# Side-chain swaps in a minibinder for a bacterial SMI1/KNR4 family protein

The target was a bacterial SMI1/KNR4 family protein: MTLTTEEMGDMPAVDAATLEEVLSSDSFGKFAVLSKSSKSFIQAGSDWQPGPACEAFIDTHGSDPWVLEYRERGRQFRAVGLVTLDQVQAAFRSYLSGRADWRTGFTWGKIEV

The starting minibinder was: PSVRELKEEIRREAELLLRKMEEAKARYPGEEAERLAARYLFRLQALLRFAKYEENVEEAERSLRSVRARIEGFEREVEEIARAQ

This is the structural model for those sequences.
């Protein structure tokens, strides 16, 4: 699987240690994508912005807000609500290992792209 | 360049990338170009949320470089689709 981030580019054949190191840093940037292929991936994008809604999220959760999505079998899905960076990390770790925790850990809504 | 001028340039580069996405989907009809465009749109939207609210020159310059890097990345991936035809 390939990990792609704004600041660090493409990291092919990424392992669990590298994934954890990159996503735990403050330096990977505003998006990350973990790809099995061009057809199957999980991705996260920052939803940080100034204002009371974002400030309330950070105060409540101790993290910037993120959008979490996946694509599989020609369909794309977004996690209902915004998620924390810890949730992104856990989802990507689960996805890389082939476990189903990422699939059951969120409520997914189908999106049109 | 001022923050305002940099934000305007970021907007122009973002619009350029959006046009390239539409051109690629038109030239290479199929799921491959659609998936590529959707991936880059997601990345671009994340970048633009930050750029809208940037207040200093250094951050705006960094955002401009990031959008330009996305344009270059998109162009390279479109070339891969073209070569597979």

All structures and binding effects described here were computed, and none was measured.

## Helix 2 and its aromatic side chains

The first candidate, Y53I, scored far below the starting design, which served as the parent sequence. Y53, on the binder's second helix, had rested against Q49 and P50 in a target loop, and with isoleucine the binder could not be placed reliably. Aromatic rings often stack well on proline, so a shorter, branched side chain may have been a poor substitute for the flat face of tyrosine.

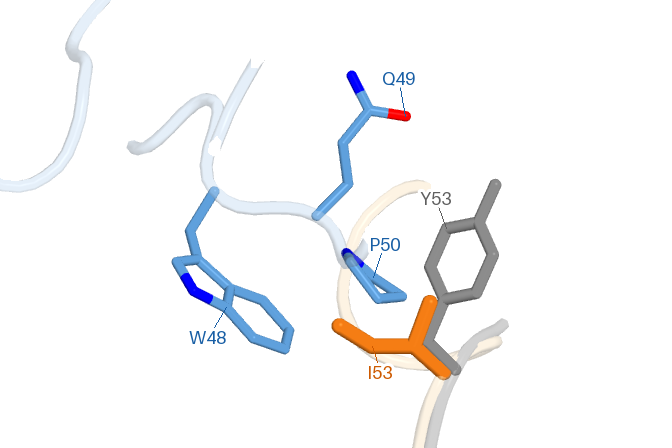
Y53I overlaid on the parent's pose near target W48, Q49 and P50, with the old side chain in gray, the new one in orange and target residues in blue. These views use one predicted model apiece and draw its polar contacts as dashes; the description keeps to bonds found in a majority of the models.

With F42H, computed binding went down sharply. The binder's F42, in the middle of helix 2, had lain across the target's strands at Q43, A44, G45, V67 and E69. No dependable pose emerged for histidine, whose smaller, more polar ring was probably less suited to covering that surface.

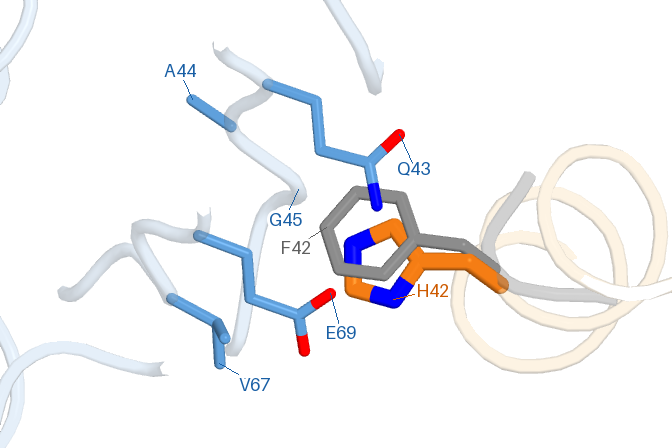
F42H overlaid on the parent's pose, with target Q43, A44, G45, V67 and E69.

L47K+Y53Q underperformed the parent sequence by a wide margin in silico. Binder L47 had touched target E6 and K30, while Y53 had covered Q49 and P50. Lysine may have brought an unwelcome positive charge near K30, and glutamine offered no ring to the proline. The candidate's placement was uncertain, however, and the loss could not be assigned to either swap alone.

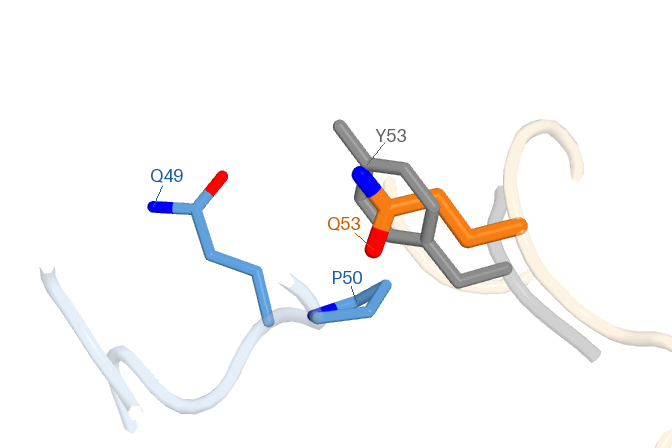
The Y53Q swap overlaid on the parent's pose beside target Q49 and P50.

## Around target F31 and the neighboring loops

R70L came out ahead in the prediction. At this position on binder helix 3, arginine and leucine both leaned on target F31, so the partner stayed the same while the chemistry changed. Leucine plausibly gave the ring a hydrophobic neighbor without the cost of partly burying a charge. The swap was carried forward into the new parent sequence.

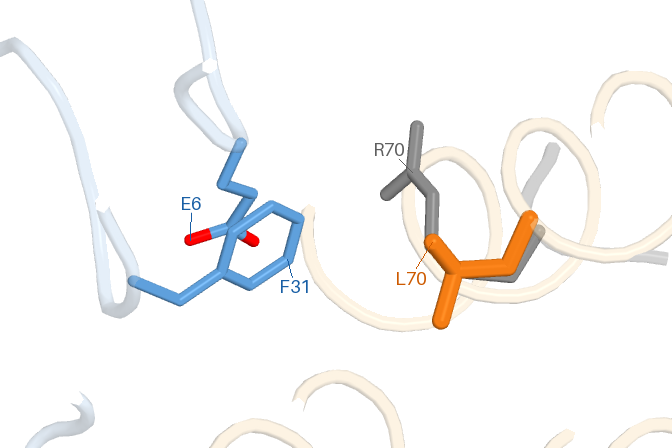
R70L with target E6 and F31.

The R49Y candidate was much less likely to bind, by the model. R49 on binder helix 2 had formed a salt bridge with target D47, packed against it, and donated a hydrogen bond to the backbone of S46. Tyrosine could not supply the positive charge, which may explain why no convincing bound arrangement was found.

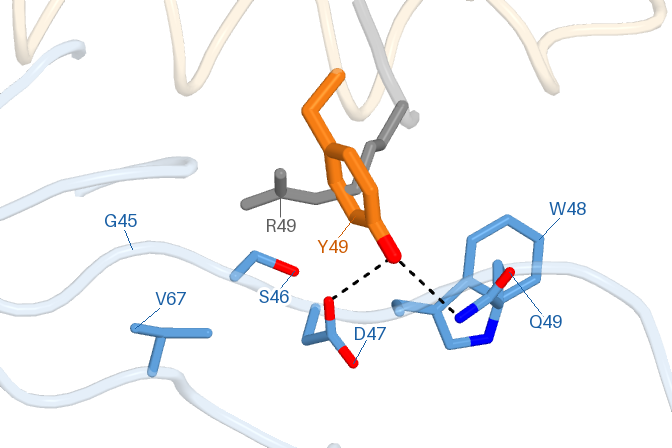
R49Y with target G45, S46, D47, W48, Q49 and V67.

F50V, at the next binder position, scored below the parent sequence. Phenylalanine had spanned target K30 and W48, whereas valine reached only K30, and binder F42 also lost its contact with target V67. Valine appeared too short for the site, a reminder that preserving hydrophobic character does not guarantee the same packing.

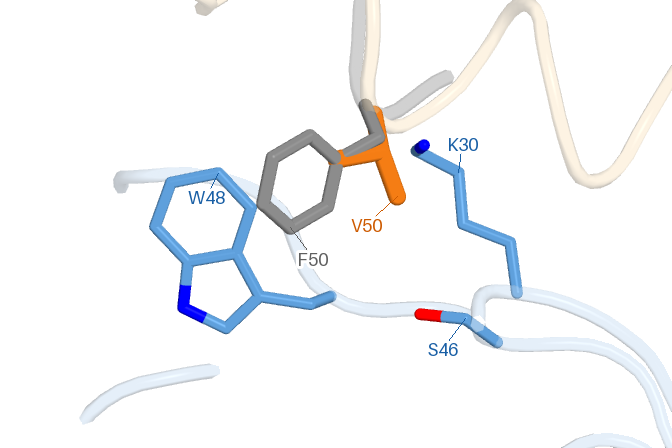
F50V with target K30, S46 and W48.

For R49Y+Y53E, computed binding fell steeply. The swaps removed both the arginine that had paired with target D47 and the ring that had rested on Q49 and P50, and the binder's position became uncertain. Because R49Y had already caused a large drop by itself, this candidate revealed little about glutamate at position 53.

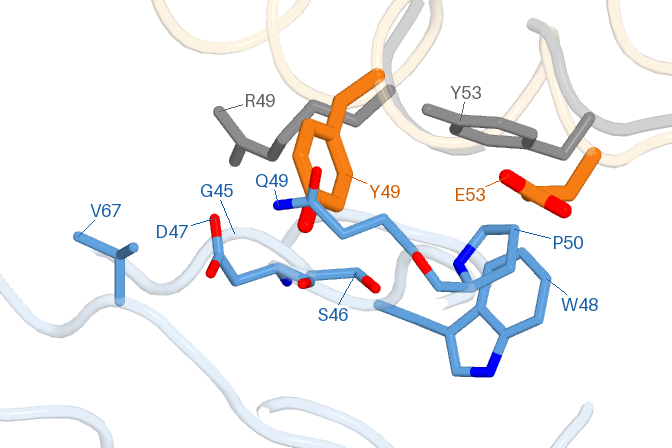
R49Y+Y53E overlaid on the parent's pose, with target residues including S46, D47, Q49 and P50.

S66R, on binder helix 3, came out behind in the prediction. Serine had hydrogen-bonded to target E6, and arginine instead formed salt bridges with E6 and E7. Elsewhere, binder R39 lost a hydrogen bond to the backbone of target S38, and binder A46 lost contact with target G45. The longer side chain may have nudged helix 2 out of place, and salt bridges, which compete with water, often repay little of such a cost.

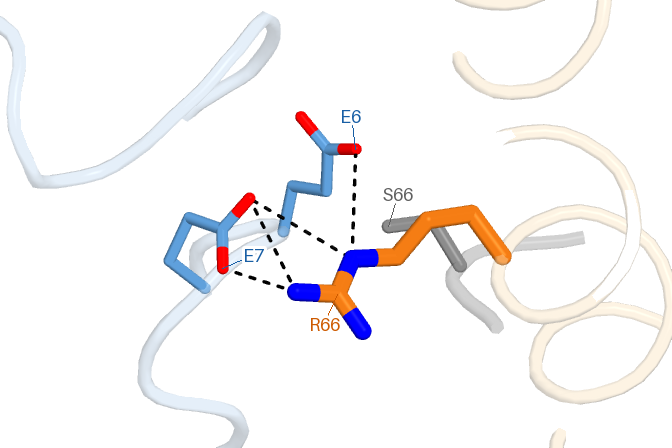
S66R with target E6 and E7.

## The target's strands and the patch at K39 and R71

F42Y scored far below the parent sequence. The tyrosine still lay against target Q43, A44, G45 and E69, and it formed hydrogen bonds to the backbone of G45 and V67, although the packing against V67 disappeared. Stripping water from the hydroxyl and making room for it may have cost more than those bonds returned. Together with F42H, this suggested that the site preferred a wholly nonpolar ring.

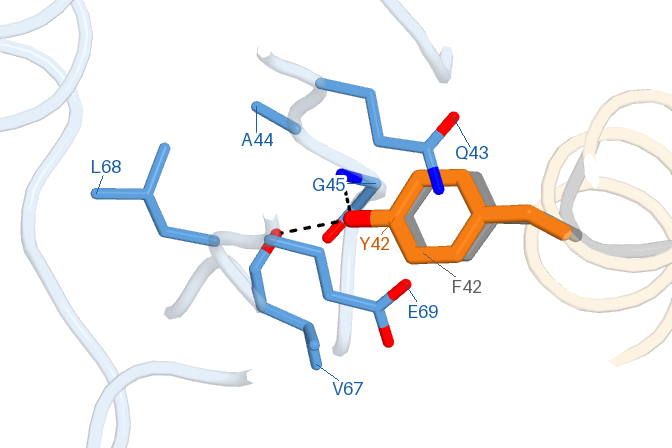
F42Y with target Q43, A44, G45, V67, L68 and E69.

R35W+R43M, both on binder helix 2, strongly outperformed the parent sequence in silico. R35 had sat close to the like charges of target K39 and R71, and tryptophan touched the same residues without that repulsion. M43 kept the contact with target F31 and extended it to V33. Binder R39 also gained contact with V33 while giving up its hydrogen bond to the S38 backbone, and binder R49 lost its packing against target D47.

Relief of charge repulsion and a better hydrophobic match were both plausible causes, but their shares could not be separated. Both swaps joined R70L in the parent sequence.

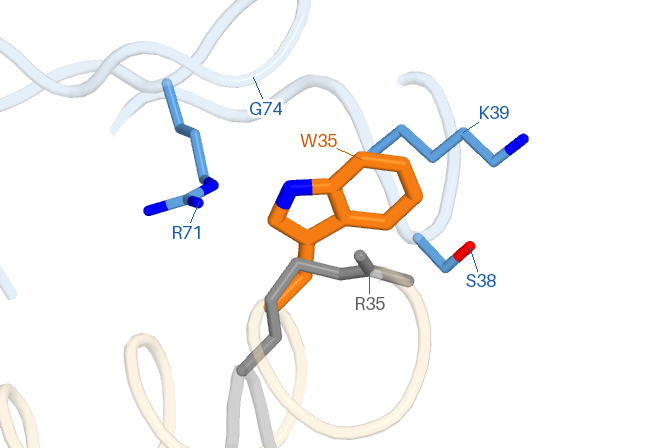
The R35W swap with target S38, K39, R71 and G74.

With W35A, computed binding went up by a large margin. Despite its size, alanine still touched target K39 and R71. Binder E31, a helical turn away, now packed against K39 and formed a salt bridge with R71. The bulky indole had apparently been unnecessary and may have kept this glutamate from its partners, so the benefit of a swap could lie partly in what it allowed a neighbor to do. A35 was carried forward with M43 and L70.

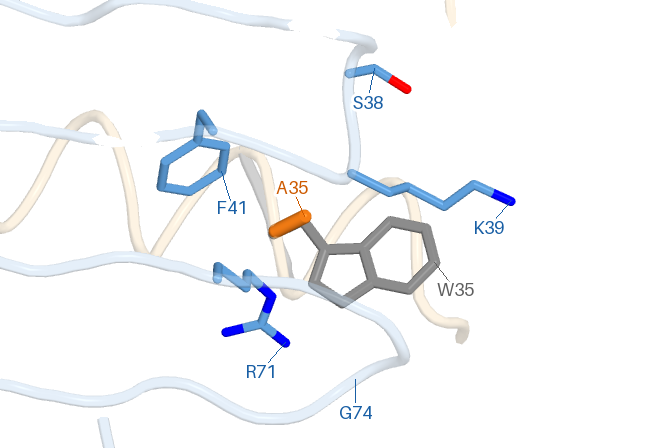
W35A with target S38, K39, F41, R71 and G74.

The A38M+M43R candidate was less likely to bind than the parent sequence, by the model. Binder M38 reached beyond target V113 to Q76 and I111, and binder E34 also met V113. Binder E31 and R39 gained hydrogen bonds to the target backbone at G74 and S38, respectively. However, the restored R43 touched only target F31, and both it and R39 were out of contact with V33. Losing hydrophobic cover there may have outweighed the additions, though neither swap was tested alone.

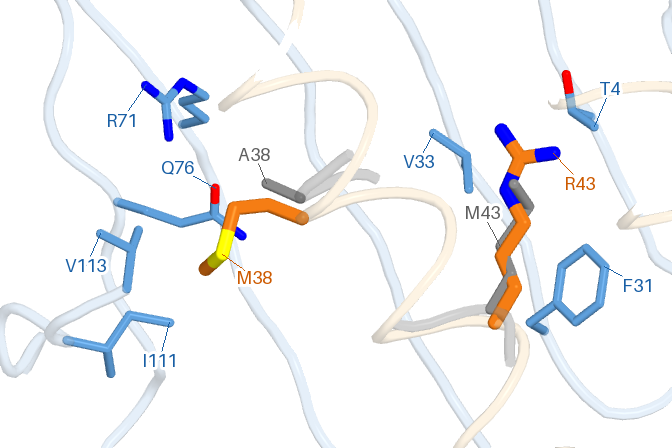
A38M+M43R with target residues including F31, V33, Q76, I111 and V113.

## Near target K30, K39 and E7

F50E scored about level with the parent sequence. Glutamate kept the contacts with target K30 and W48, and binder E54 gained a salt bridge to K30. Set beside F50V, this suggested that reaching W48 mattered more than having an aromatic ring, although favorable charge near K30 may also have compensated for the ring's loss. The parent sequence kept F50.

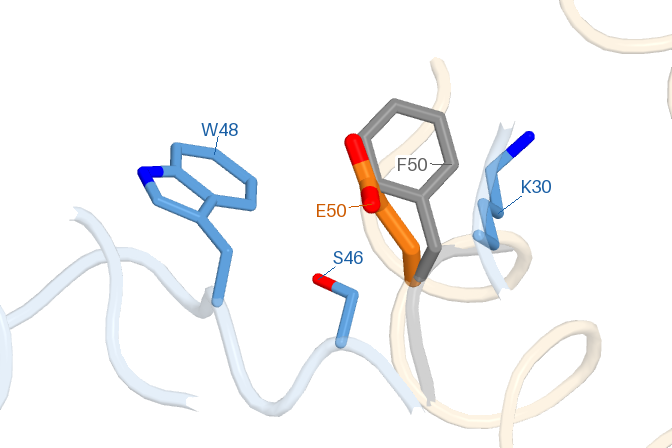
F50E with target K30, S46 and W48.

E54A left computed binding essentially unchanged. In the parent sequence, this binder loop residue had no lasting contact with the target, and alanine made none either. Binder A46 lost its contact with target G45 at no evident cost. The swap was not retained.

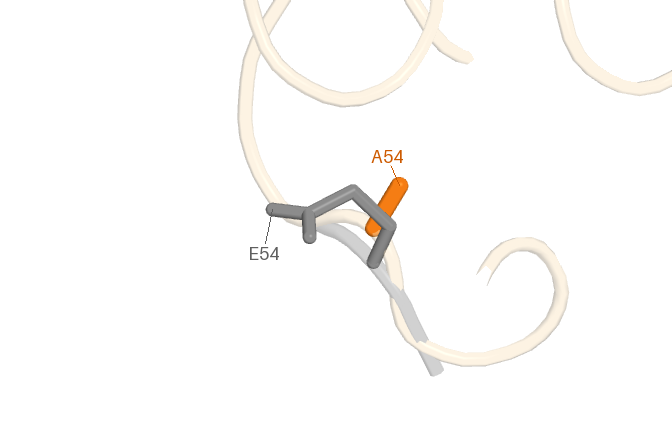
E54A, with no target residue near enough to be drawn.

E32H came out roughly even in the prediction. On binder helix 2, glutamate had hydrogen-bonded to target S38, whereas histidine lay against S38 and K39. One modest interaction seemed to have replaced another, and E32 stayed in the parent sequence.

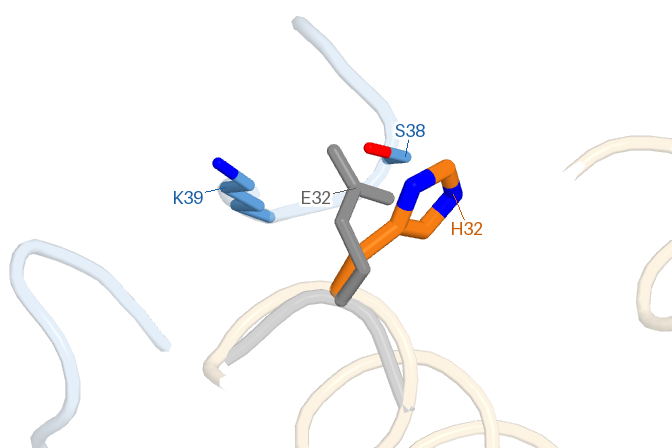
E32H with target S38 and K39.

The R62K candidate performed much like the parent sequence in silico. Both side chains formed a salt bridge from binder helix 3 to target E7, so either positive residue appeared adequate. An added salt bridge between binder E32 and target K39 brought no clear advantage, and R62 was kept.

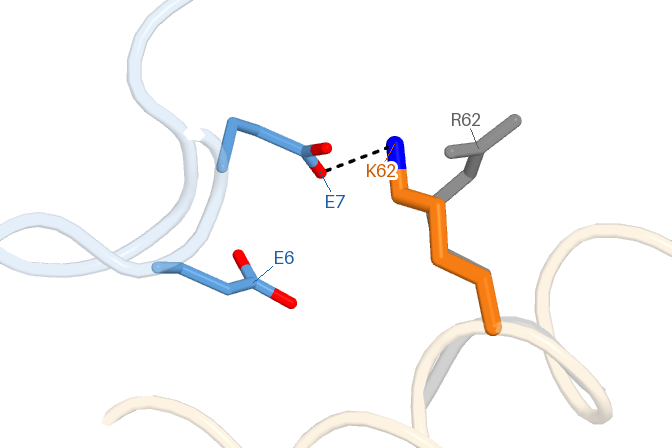
R62K with target E6 and E7.

## The interface as a whole

The best design overall carried R35A+R43M+R70L and scored far above the starting design, with a confidently predicted interface.

Its sequence was: PSVRELKEEIRREAELLLRKMEEAKARYPGEEAEALAARYLFMLQALLRFAKYEENVEEAERSLRSVRALIEGFEREVEEIARAQ

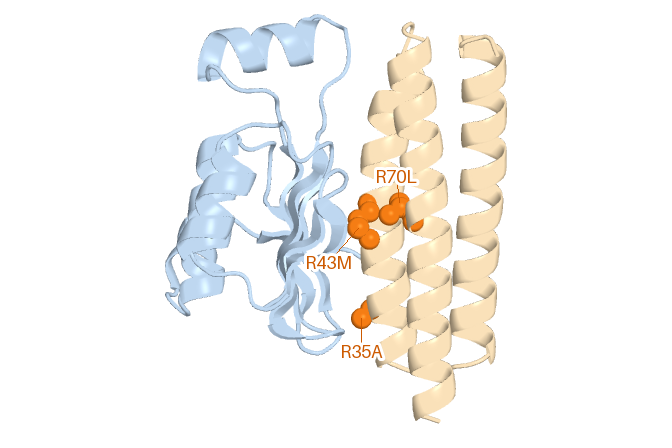
The whole final complex, with the target in pale blue, the binder in pale orange and the side chains that differ from the start as orange spheres.

The predictions favored a binder anchored through helix 2, with a nonpolar phenylalanine at 42 on the target's strands, an arginine at 49 engaging target S46 and D47, and a tyrosine at 53 against target Q49 and P50. Every candidate that altered one of these fell far behind.

Around those anchors, the predictions preferred hydrophobic side chains facing target F31 and V33. The evidence was direct for leucine at binder position 70, and only suggestive for methionine at 43, which always changed alongside another residue. At binder position 35, small, neutral alanine did best, apparently leaving E31 room to pair with target R71. Position 50 accepted phenylalanine or glutamate, both of which reached target W48, and positions 32, 54 and 62 tolerated the swaps tried.

Computed binding suffered with a polar ring at binder position 42, a short valine at 50, arginine in place of serine at 66, and bulk, or probably positive charge, at 35. Extra hydrogen bonds and salt bridges were no guarantee of improvement, and the predictions instead favored side chains whose size and polarity matched the target surface beside them.